# Shaping a nanobody against a RelE/ParE toxin

The target is a bacterial RelE/ParE family toxin from a type II toxin-antitoxin system. Its site combines a helix, a strand and nearby loops.

Target sequence: MERLPKVVHNRISNRILSLENNPRPKGAKKLSARDEYRLRVGNYRILYTVSDSESAVTIIAVGHRREVYR

Starting binder, a nanobody: QVQLQESGGGLVQAGGSLRLSCAASEHTRIAGPMGWFRQAPGKEREFVAAITLNSRWRYYADSVKGRFTISRDNAKRTQYLQMSSLKPEDTAVYYCAAERRTYTTDPDNVELYWGQGTQVTVSS

Predicted complex (target, then binder):
């Protein structure tokens, strides 16, 4: 596999890093079933949780929308 | 011209620890988050960890939470990934990434610097 990242991998990487100090941007949807958040990047989704007490975010899944529920 | 340089990779037994470093050159402008991604043979690159410019927030993949700790020292232009309780599944090339200054505010159009990668191999 080429070491140069594919366009999709670059966009996902950018989106994760762009959360910065705001893990709950307007584009994030809170998922009632899992107390998780979802961001969309084209046909891909980033699922994550936020711990305010730890000031930490856990990325649960990153992938195509058919492979990342909700 | 090397913009980000990883170091600290190597071979370690399962259960062991390694500390990765990623230093930015003096000519590399880092104005935002820094982080780590990894890629194992035959797999897609995956996110590992990231830390914001002021270290207020830290981001971890679920698979490494509780075992890996990210930190940064802005005076040294360096970020660190302390890896503990290593598993064979952590075997991969680890890439340092950092947000570079751009003239756009579009979160999908932010440019990144990428390092060349450092190999981490965890034997059973």
């Amino acid at each position: 596999m080429e070491r140069l990242p594919k366009v999709v991998h670059n966009r996902i990487s950018n989106r994760i890093l762009s959360l910065e100090n705001n893990p709950r941007p307007k584009g994030a949807k809170k998922l009632s079933a899992r107390d998780e958040y979802r961001l969309r990047v084209g046909n891909y989704r980033i699922l994550y949780t936020v711990s305010d007490s730890e000031s930490a975010v856990t990325i649960i899944a990153v992938g195509h929308r058919r492979e990342v529920y909700r | 011209q090397v913009q980000l340089q990883e170091s600290g990779g190597g071979l370690v037994q399962a259960g062991g620890s390694l500390r990765l470093s990623c230093a930015a050159s003096e000519h590399t402008r880092i104005a935002g988050p820094m982080g780590w991604f990894r890629q194992a043979p035959g797999k897609e690159r995956e996110f590992v960890a990231a830390i914001t410019l002021n270290s207020r927030w830290r981001y971890y993949a679920d698979s490494v939470k509780g075992r890996f700790t990210i930190s940064r020292d802005n005076a040294k232009r360096t970020q660190y990934l302390q890896m503990s309780s290593l598993k064979p599944e952590d075997t991969a090339v680890y890439y340092c990434a950092a947000e570079r200054r751009t003239y756009t505010t579009d979160p999908d159009n932010v440019e990144l610097y990428w390092g060349q990668g450092t190999q981490v191999t965890v034997s059973s």

Residues are numbered sequentially along each chain, without an antibody numbering scheme. All structures and all verdicts on binding come from computation, not measurement.

Initially, the binder's CDR3 loop lies along the target helix, His9 to Asn21, while CDR2 and the adjoining framework pair with the target strand, Ser55 to Ile60. Every mutation is in the binder, and each mutant is compared with the running best, beginning with the starting design.

## 1. P33A and E99V

Q: In CDR1, Pro33 packs against target Leu17 and Glu20; in CDR3, Glu99 sits near the like-charged Glu20. Could you say whether P33A with E99V is favourable?

A: No, it is predicted to be unfavourable. Val99 meets target Leu17, but Ala33 barely reaches it and leaves Glu20. Lost packing may outweigh relief from repulsion, though either mutation could be responsible.

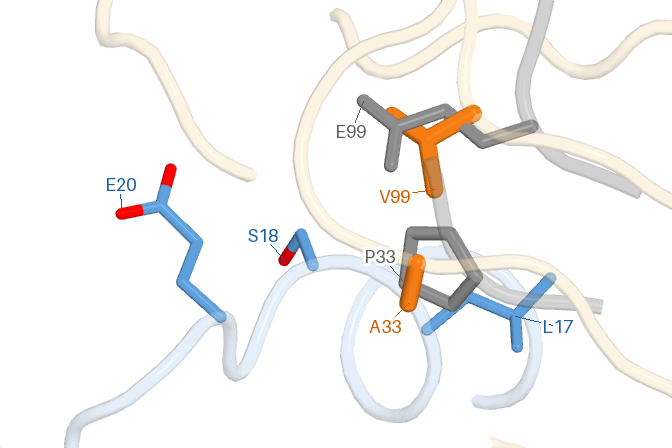
P33A and E99V beside target Leu17, Ser18 and Glu20, with old side chains gray, new ones orange and target residues blue. Throughout, dashed lines are the polar contacts of just the one model drawn; a bond that most other predictions lack is treated as absent in the text.

## 2. E99R and Y103S

Q: Glu99 faces target Glu20, while Tyr103, also in CDR3, has no lasting contact. How would you characterise E99R with Y103S?

A: Predicted binding improves, making this the running best. Arg99 forms a salt bridge with target Glu20, hydrogen-bonds to Asn14 and packs against Leu17 and Ser18. Ser103 makes no steady contact. Turning repulsion into attraction is the likely benefit, though neither mutation is tested alone.

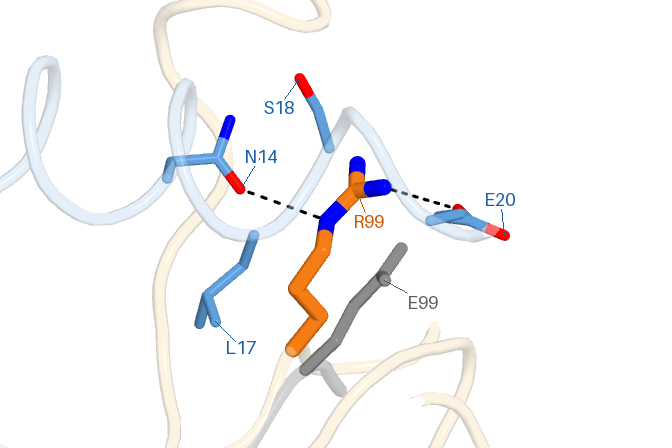
E99R beside target Asn14, Leu17, Ser18 and Glu20.

## 3. Y59L

Q: Tyr59 in CDR2 packs against target Leu19, Glu20 and Val57 and hydrogen-bonds to Glu20's backbone. Does Y59L increase, decrease or preserve binding?

A: Predicted binding decreases. Leu59 touches target Ile16 and Val57 but cannot make the hydrogen bond, and binder Thr52 and Trp57 lose target Asn21. Leucine seems to fit poorly with these neighbours.

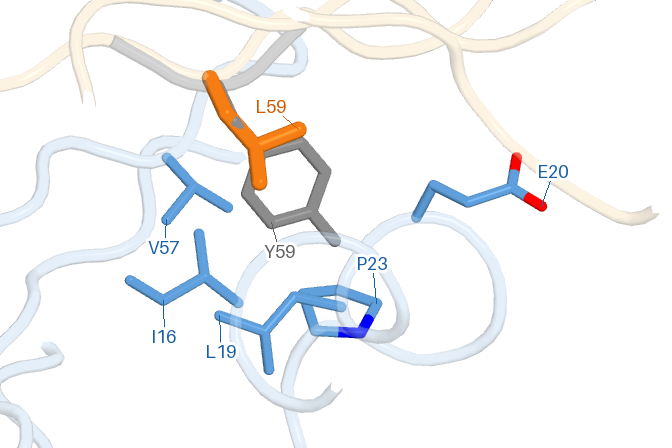
Y59L beside target Ile16, Leu19, Glu20 and Val57.

## 4. R58T

Q: Arg58 in CDR2 pairs, backbone to backbone, with target Ser55 and Val57. Is R58T favourable?

A: No, the prediction is strongly unfavourable. The pairing survives, but binder Thr52 and Trp57 lose target Asn21. A shift in CDR2 is plausible, though the contacts hardly explain so large a drop.

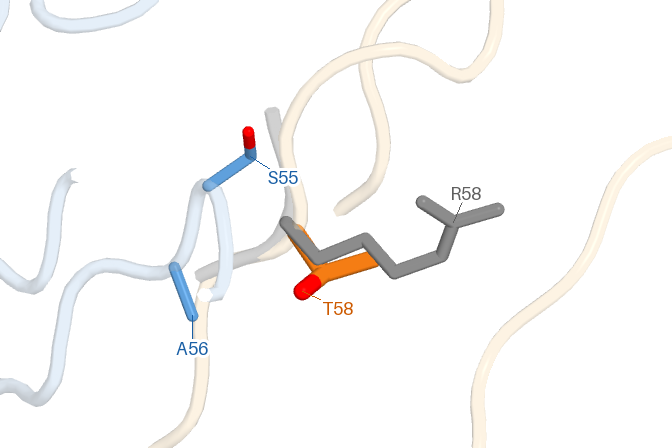
R58T beside target Ser55 and Ala56.

## 5. N54K and R99L

Q: Asn54 in CDR2 grazes target Asn21, and Arg99 engages Asn14, Leu17, Ser18 and Glu20. Characterise the outcome of N54K with R99L.

A: Modelled binding is greatly impaired. Lys54 finds no steady partner, Leu99 keeps only target Leu17, and CDR2 again releases Asn21. Losing arginine's polar bonds probably hurts, but N54K may contribute.

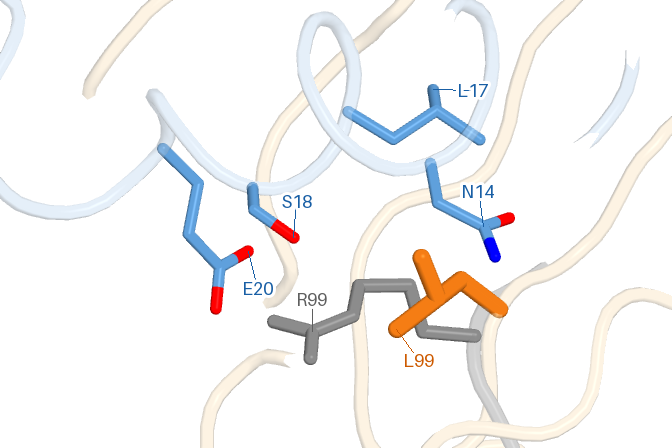
R99L beside target Asn14, Leu17, Ser18 and Glu20.

## 6. R56L

Q: Arg56 in CDR2 only brushes target Asn21 and Ser55. How would you classify the effect of R56L?

A: Predicted binding is essentially unchanged, and the running best stays. Leu56 brushes the same residues, suggesting a peripheral position where charge matters little.

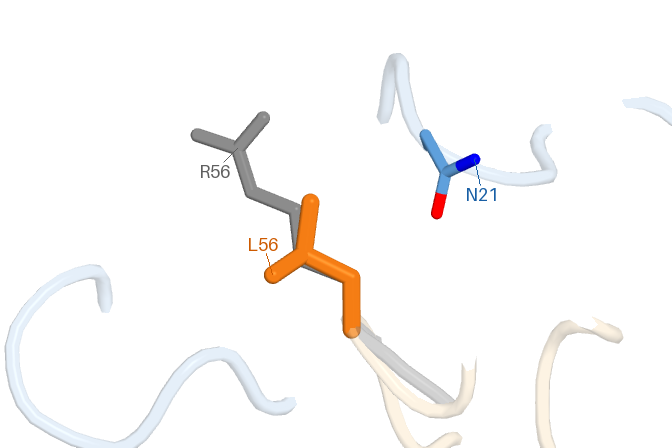
R56L beside target Asn21.

## 7. R58N and P107S

Q: Arg58 pairs with the target strand, and Pro107 in CDR3 currently has no stable contact. Is R58N with P107S favourable?

A: No, it is computed to be unfavourable. Asn58 keeps the pairing and Ser107 stays unengaged, but CDR2 loses target Asn21. The resemblance to R58T points toward position 58, although removing proline could also loosen CDR3.

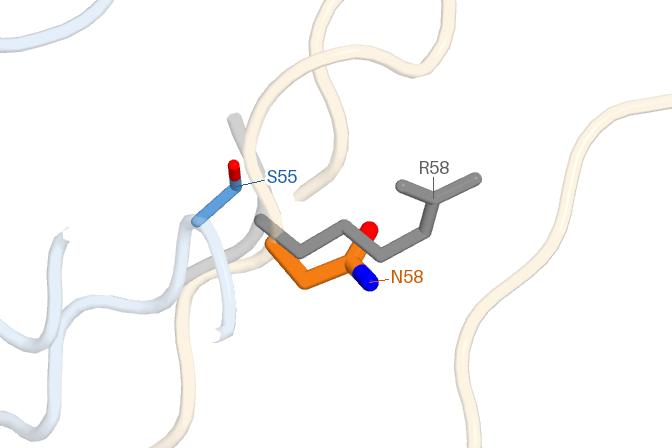
R58N beside target Ser55.

## 8. T52S and Y59L

Q: Thr52 in CDR2 touches target Glu20 and hydrogen-bonds to Asn21; Tyr59 contacts Leu19, Glu20 and Val57. Characterise T52S with Y59L.

A: Predicted binding improves, and both mutations join the running best. Ser52 keeps only target Glu20, while Leu59 packs against Ile16, Leu19, Glu20 and Val57. Since Y59L alone fares worse, the smaller serine may let leucine settle in. The gain comes despite losing the Asn21 contacts and Arg99's salt bridge.

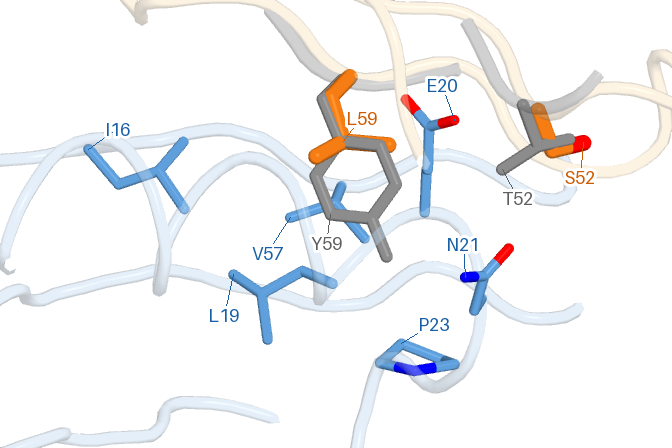
Y59L and T52S beside target Ile16, Leu19, Glu20, Asn21 and Val57.

## 9. S52A and L112V

Q: Ser52 rests on target Glu20, and Leu112 in CDR3 on Leu17. Classify the effect of S52A with L112V.

A: Predicted binding decreases. Ala52 still touches target Glu20, while Val112 trades Leu17 for Asn14. Either the missing hydroxyl or valine's shorter reach could be the cause.

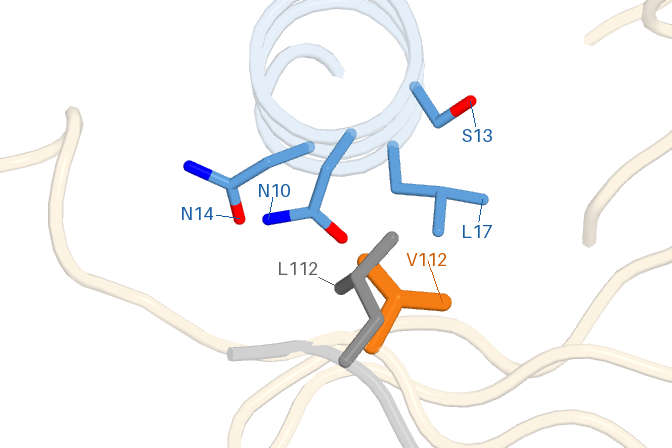
L112V beside target Asn10, Ser13, Asn14 and Leu17.

## 10. P33A

Q: Pro33 still packs against target Leu17 and Glu20. Is P33A alone favourable?

A: It is predicted to be neutral and is not kept. Ala33 retains only target Glu20, so the proline ring seems dispensable here. That casts suspicion on E99V in the first mutant, although the background has changed.

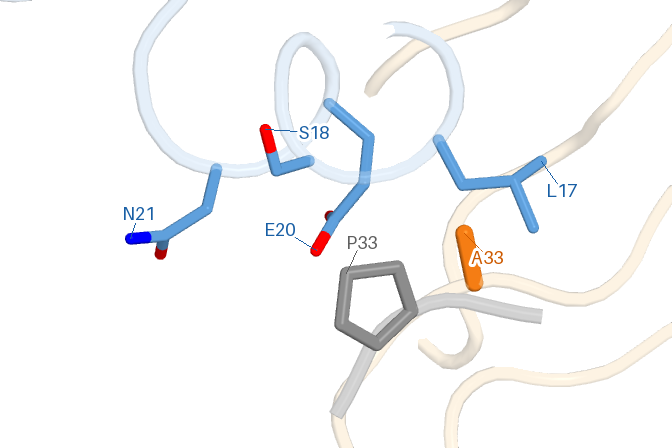
P33A beside target Leu17, Ser18, Glu20 and Asn21.

## 11. M34S

Q: Met34 in CDR1 barely reaches target Leu17 and Glu20. Characterise the outcome of M34S.

A: Computed binding improves, giving a new running best. Ser34 packs against target Leu17 and binder Arg99 regains target Ser18, though binder Pro33 leaves Glu20. Shedding bulk may let CDR1 sit better against the helix.

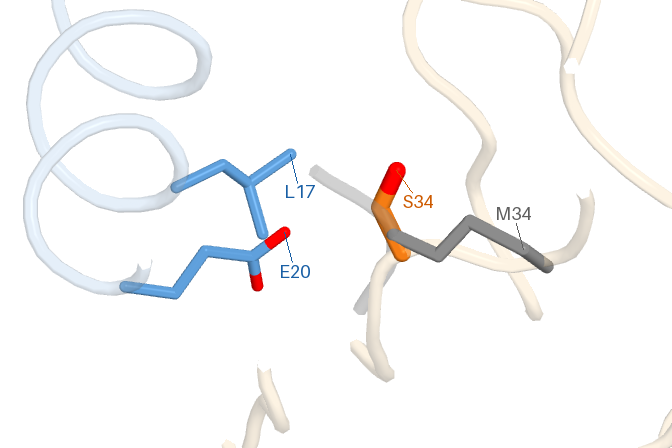
M34S beside target Leu17 and Glu20.

## 12. R56Q and R58I

Q: Arg56 skims target Ser55, and Arg58 pairs with Ser55 and Val57. Classify the effect of R56Q with R58I.

A: Predicted binding is about unchanged, so neither is kept. Both positions retain their contacts, while binder Trp57 trades target Val57 for Asp52. Arginine at 58 thus appears optional here, and the contacts leave unclear why isoleucine is tolerated when threonine earlier is not.

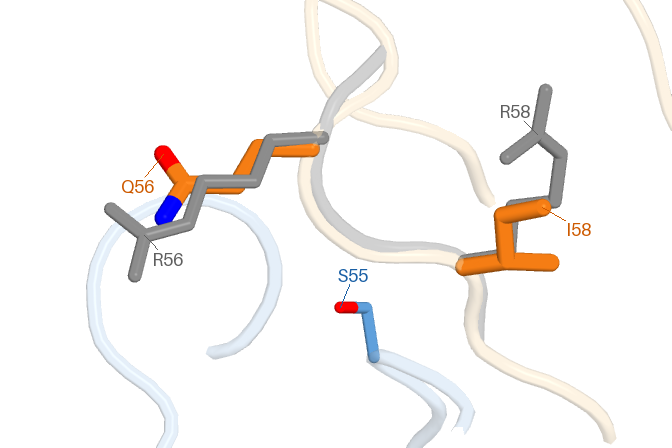
R58I and R56Q beside target Ser55.

## 13. L59M and L112F

Q: Leu59 packs against target Leu19, Glu20 and Val57, and Leu112 now against Asn14. Is L59M with L112F favourable?

A: No, the prediction is unfavourable. Met59 adds target Ile16 and Leu17, and Phe112 adds Asn10, Ser13 and Leu17. However, binder Phe37 loses target Leu17 and binder Arg45 its hydrogen bond to His9. The added bulk may displace useful neighbours.

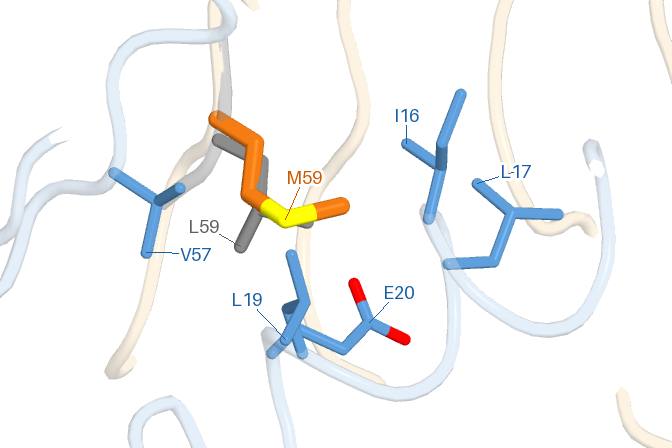
L59M beside target Ile16, Leu17, Leu19, Glu20 and Val57.

## 14. S52D and L59A

Q: Ser52 touches target Glu20, and Leu59 covers Leu19, Glu20 and Val57. Characterise S52D with L59A.

A: Modelled binding is impaired. Asp52 reaches target Asn21 but brings negative charge beside Glu20, while Ala59 loses Leu19. Repulsion, reduced hydrophobic packing or both could be responsible.

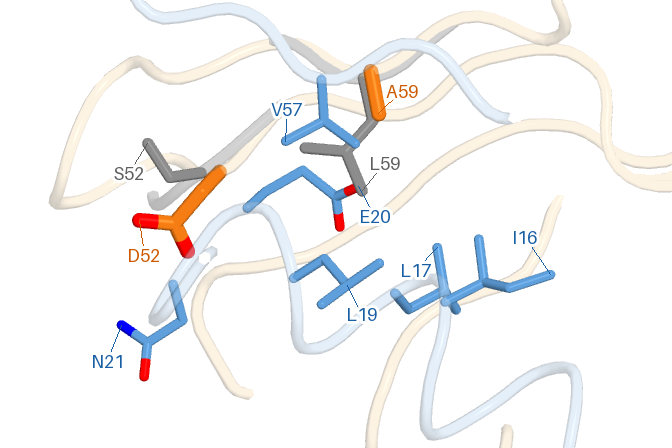
L59A and S52D beside target Leu19, Glu20, Asn21 and Val57.

## 15. A50K and V110N

Q: Ala50 in CDR2 grazes target Leu17 and Glu20; Val110 in CDR3 makes a backbone hydrogen bond to Asn14. Classify A50K with V110N.

A: Predicted binding decreases, even though Lys50 forms a salt bridge with target Glu20 and Asn110 adds a bond to Asn10. Binder Ser34 loses target Leu17 and binder Trp57 loses Glu20, so lysine may be crowding the site.

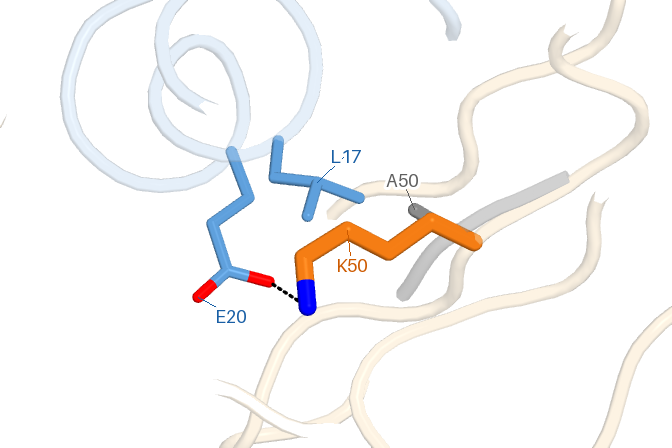
A50K beside target Leu17 and Glu20.

## 16. L59Y and L112K

Q: Leu59 lies against target Leu19, Glu20 and Val57, and Leu112 against Asn14. Is L59Y with L112K favourable?

A: No, it is predicted to be highly unfavourable. Tyr59 hydrogen-bonds to the backbone of target Leu19 and Glu20, and Lys112 to Asn10, but binder Ser34, Trp57 and Arg99 lose helix contacts. Tyrosine may no longer suit its neighbours, or lysine's charge may sit badly against Leu17.

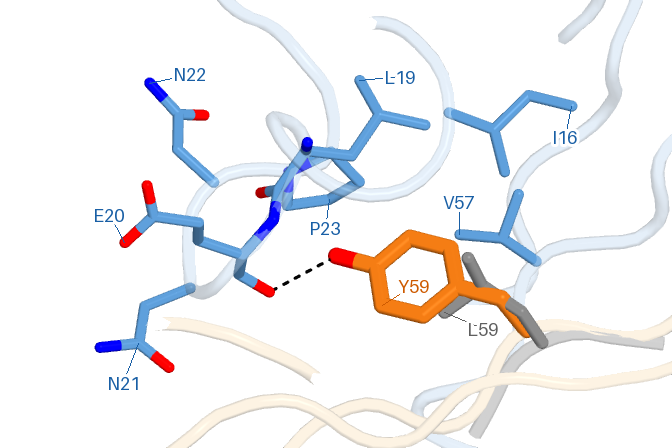
L59Y beside target Leu19, Glu20 and Val57.

## 17. W57H and L112T

Q: Trp57 in CDR2 spans target Glu20, Pro23, Val50 and Ser55 through Val57; Leu112 touches Asn14. Characterise W57H with L112T.

A: Predicted binding is severely impaired. His57 keeps only target Glu20 and Pro23. Thr112 hydrogen-bonds to Asn14, but binder Val110 loses its bond there and binder Asp108 its salt bridge to Arg15. Losing tryptophan's broad surface probably matters, though L112T may share the cost.

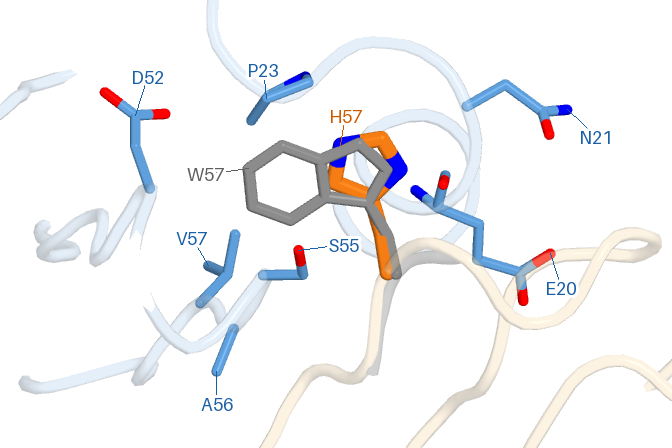
W57H beside target Glu20, Pro23, Ser55, Ala56 and Val57.

## What this target wants

The overall best is mutant 11, carrying M34S, T52S, Y59L, E99R and Y103S. It is predicted to bind far better than the start, with a confidently modelled interface.

Final sequence: QVQLQESGGGLVQAGGSLRLSCAASEHTRIAGPSGWFRQAPGKEREFVAAISLNSRWRLYADSVKGRFTISRDNAKRTQYLQMSSLKPEDTAVYYCAARRRTSTTDPDNVELYWGQGTQVTVSS

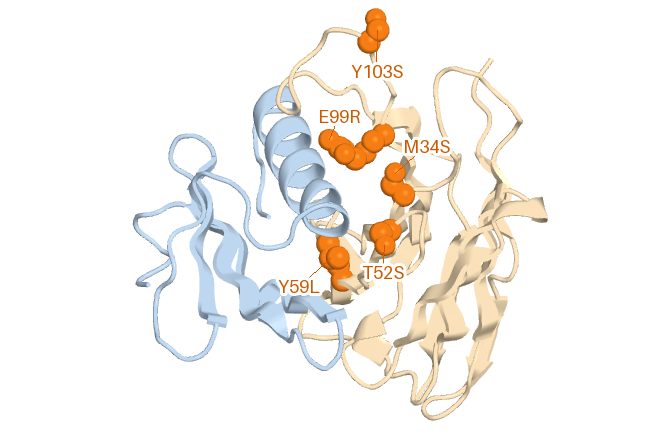
The final complex, with the target pale blue, the binder pale orange and side chains that differ from the start as orange spheres.

Along the target strand, the predictions favour backbone pairing through binder Arg58, Tyr60 and Asp62. Beside it they favour a large aromatic at binder position 57 and leucine at 59, partnered by a small serine at 52.

Along the target helix, they favour serine at binder position 34 against Leu17, a long, positive arginine at 99 reaching Asn14, and leucine at 112, where every replacement comes in a poorer double mutant. Binder Phe37, Phe47 and Asp108, never mutated, add packing and a salt bridge to target Arg15. Binder positions 33 and 56 appear tolerant.

The predictions argue against acidic side chains near target Glu20, threonine at binder position 58, and extra bulk around target Leu17. They favour side chains that fit together over new bonds gained at their neighbours' expense.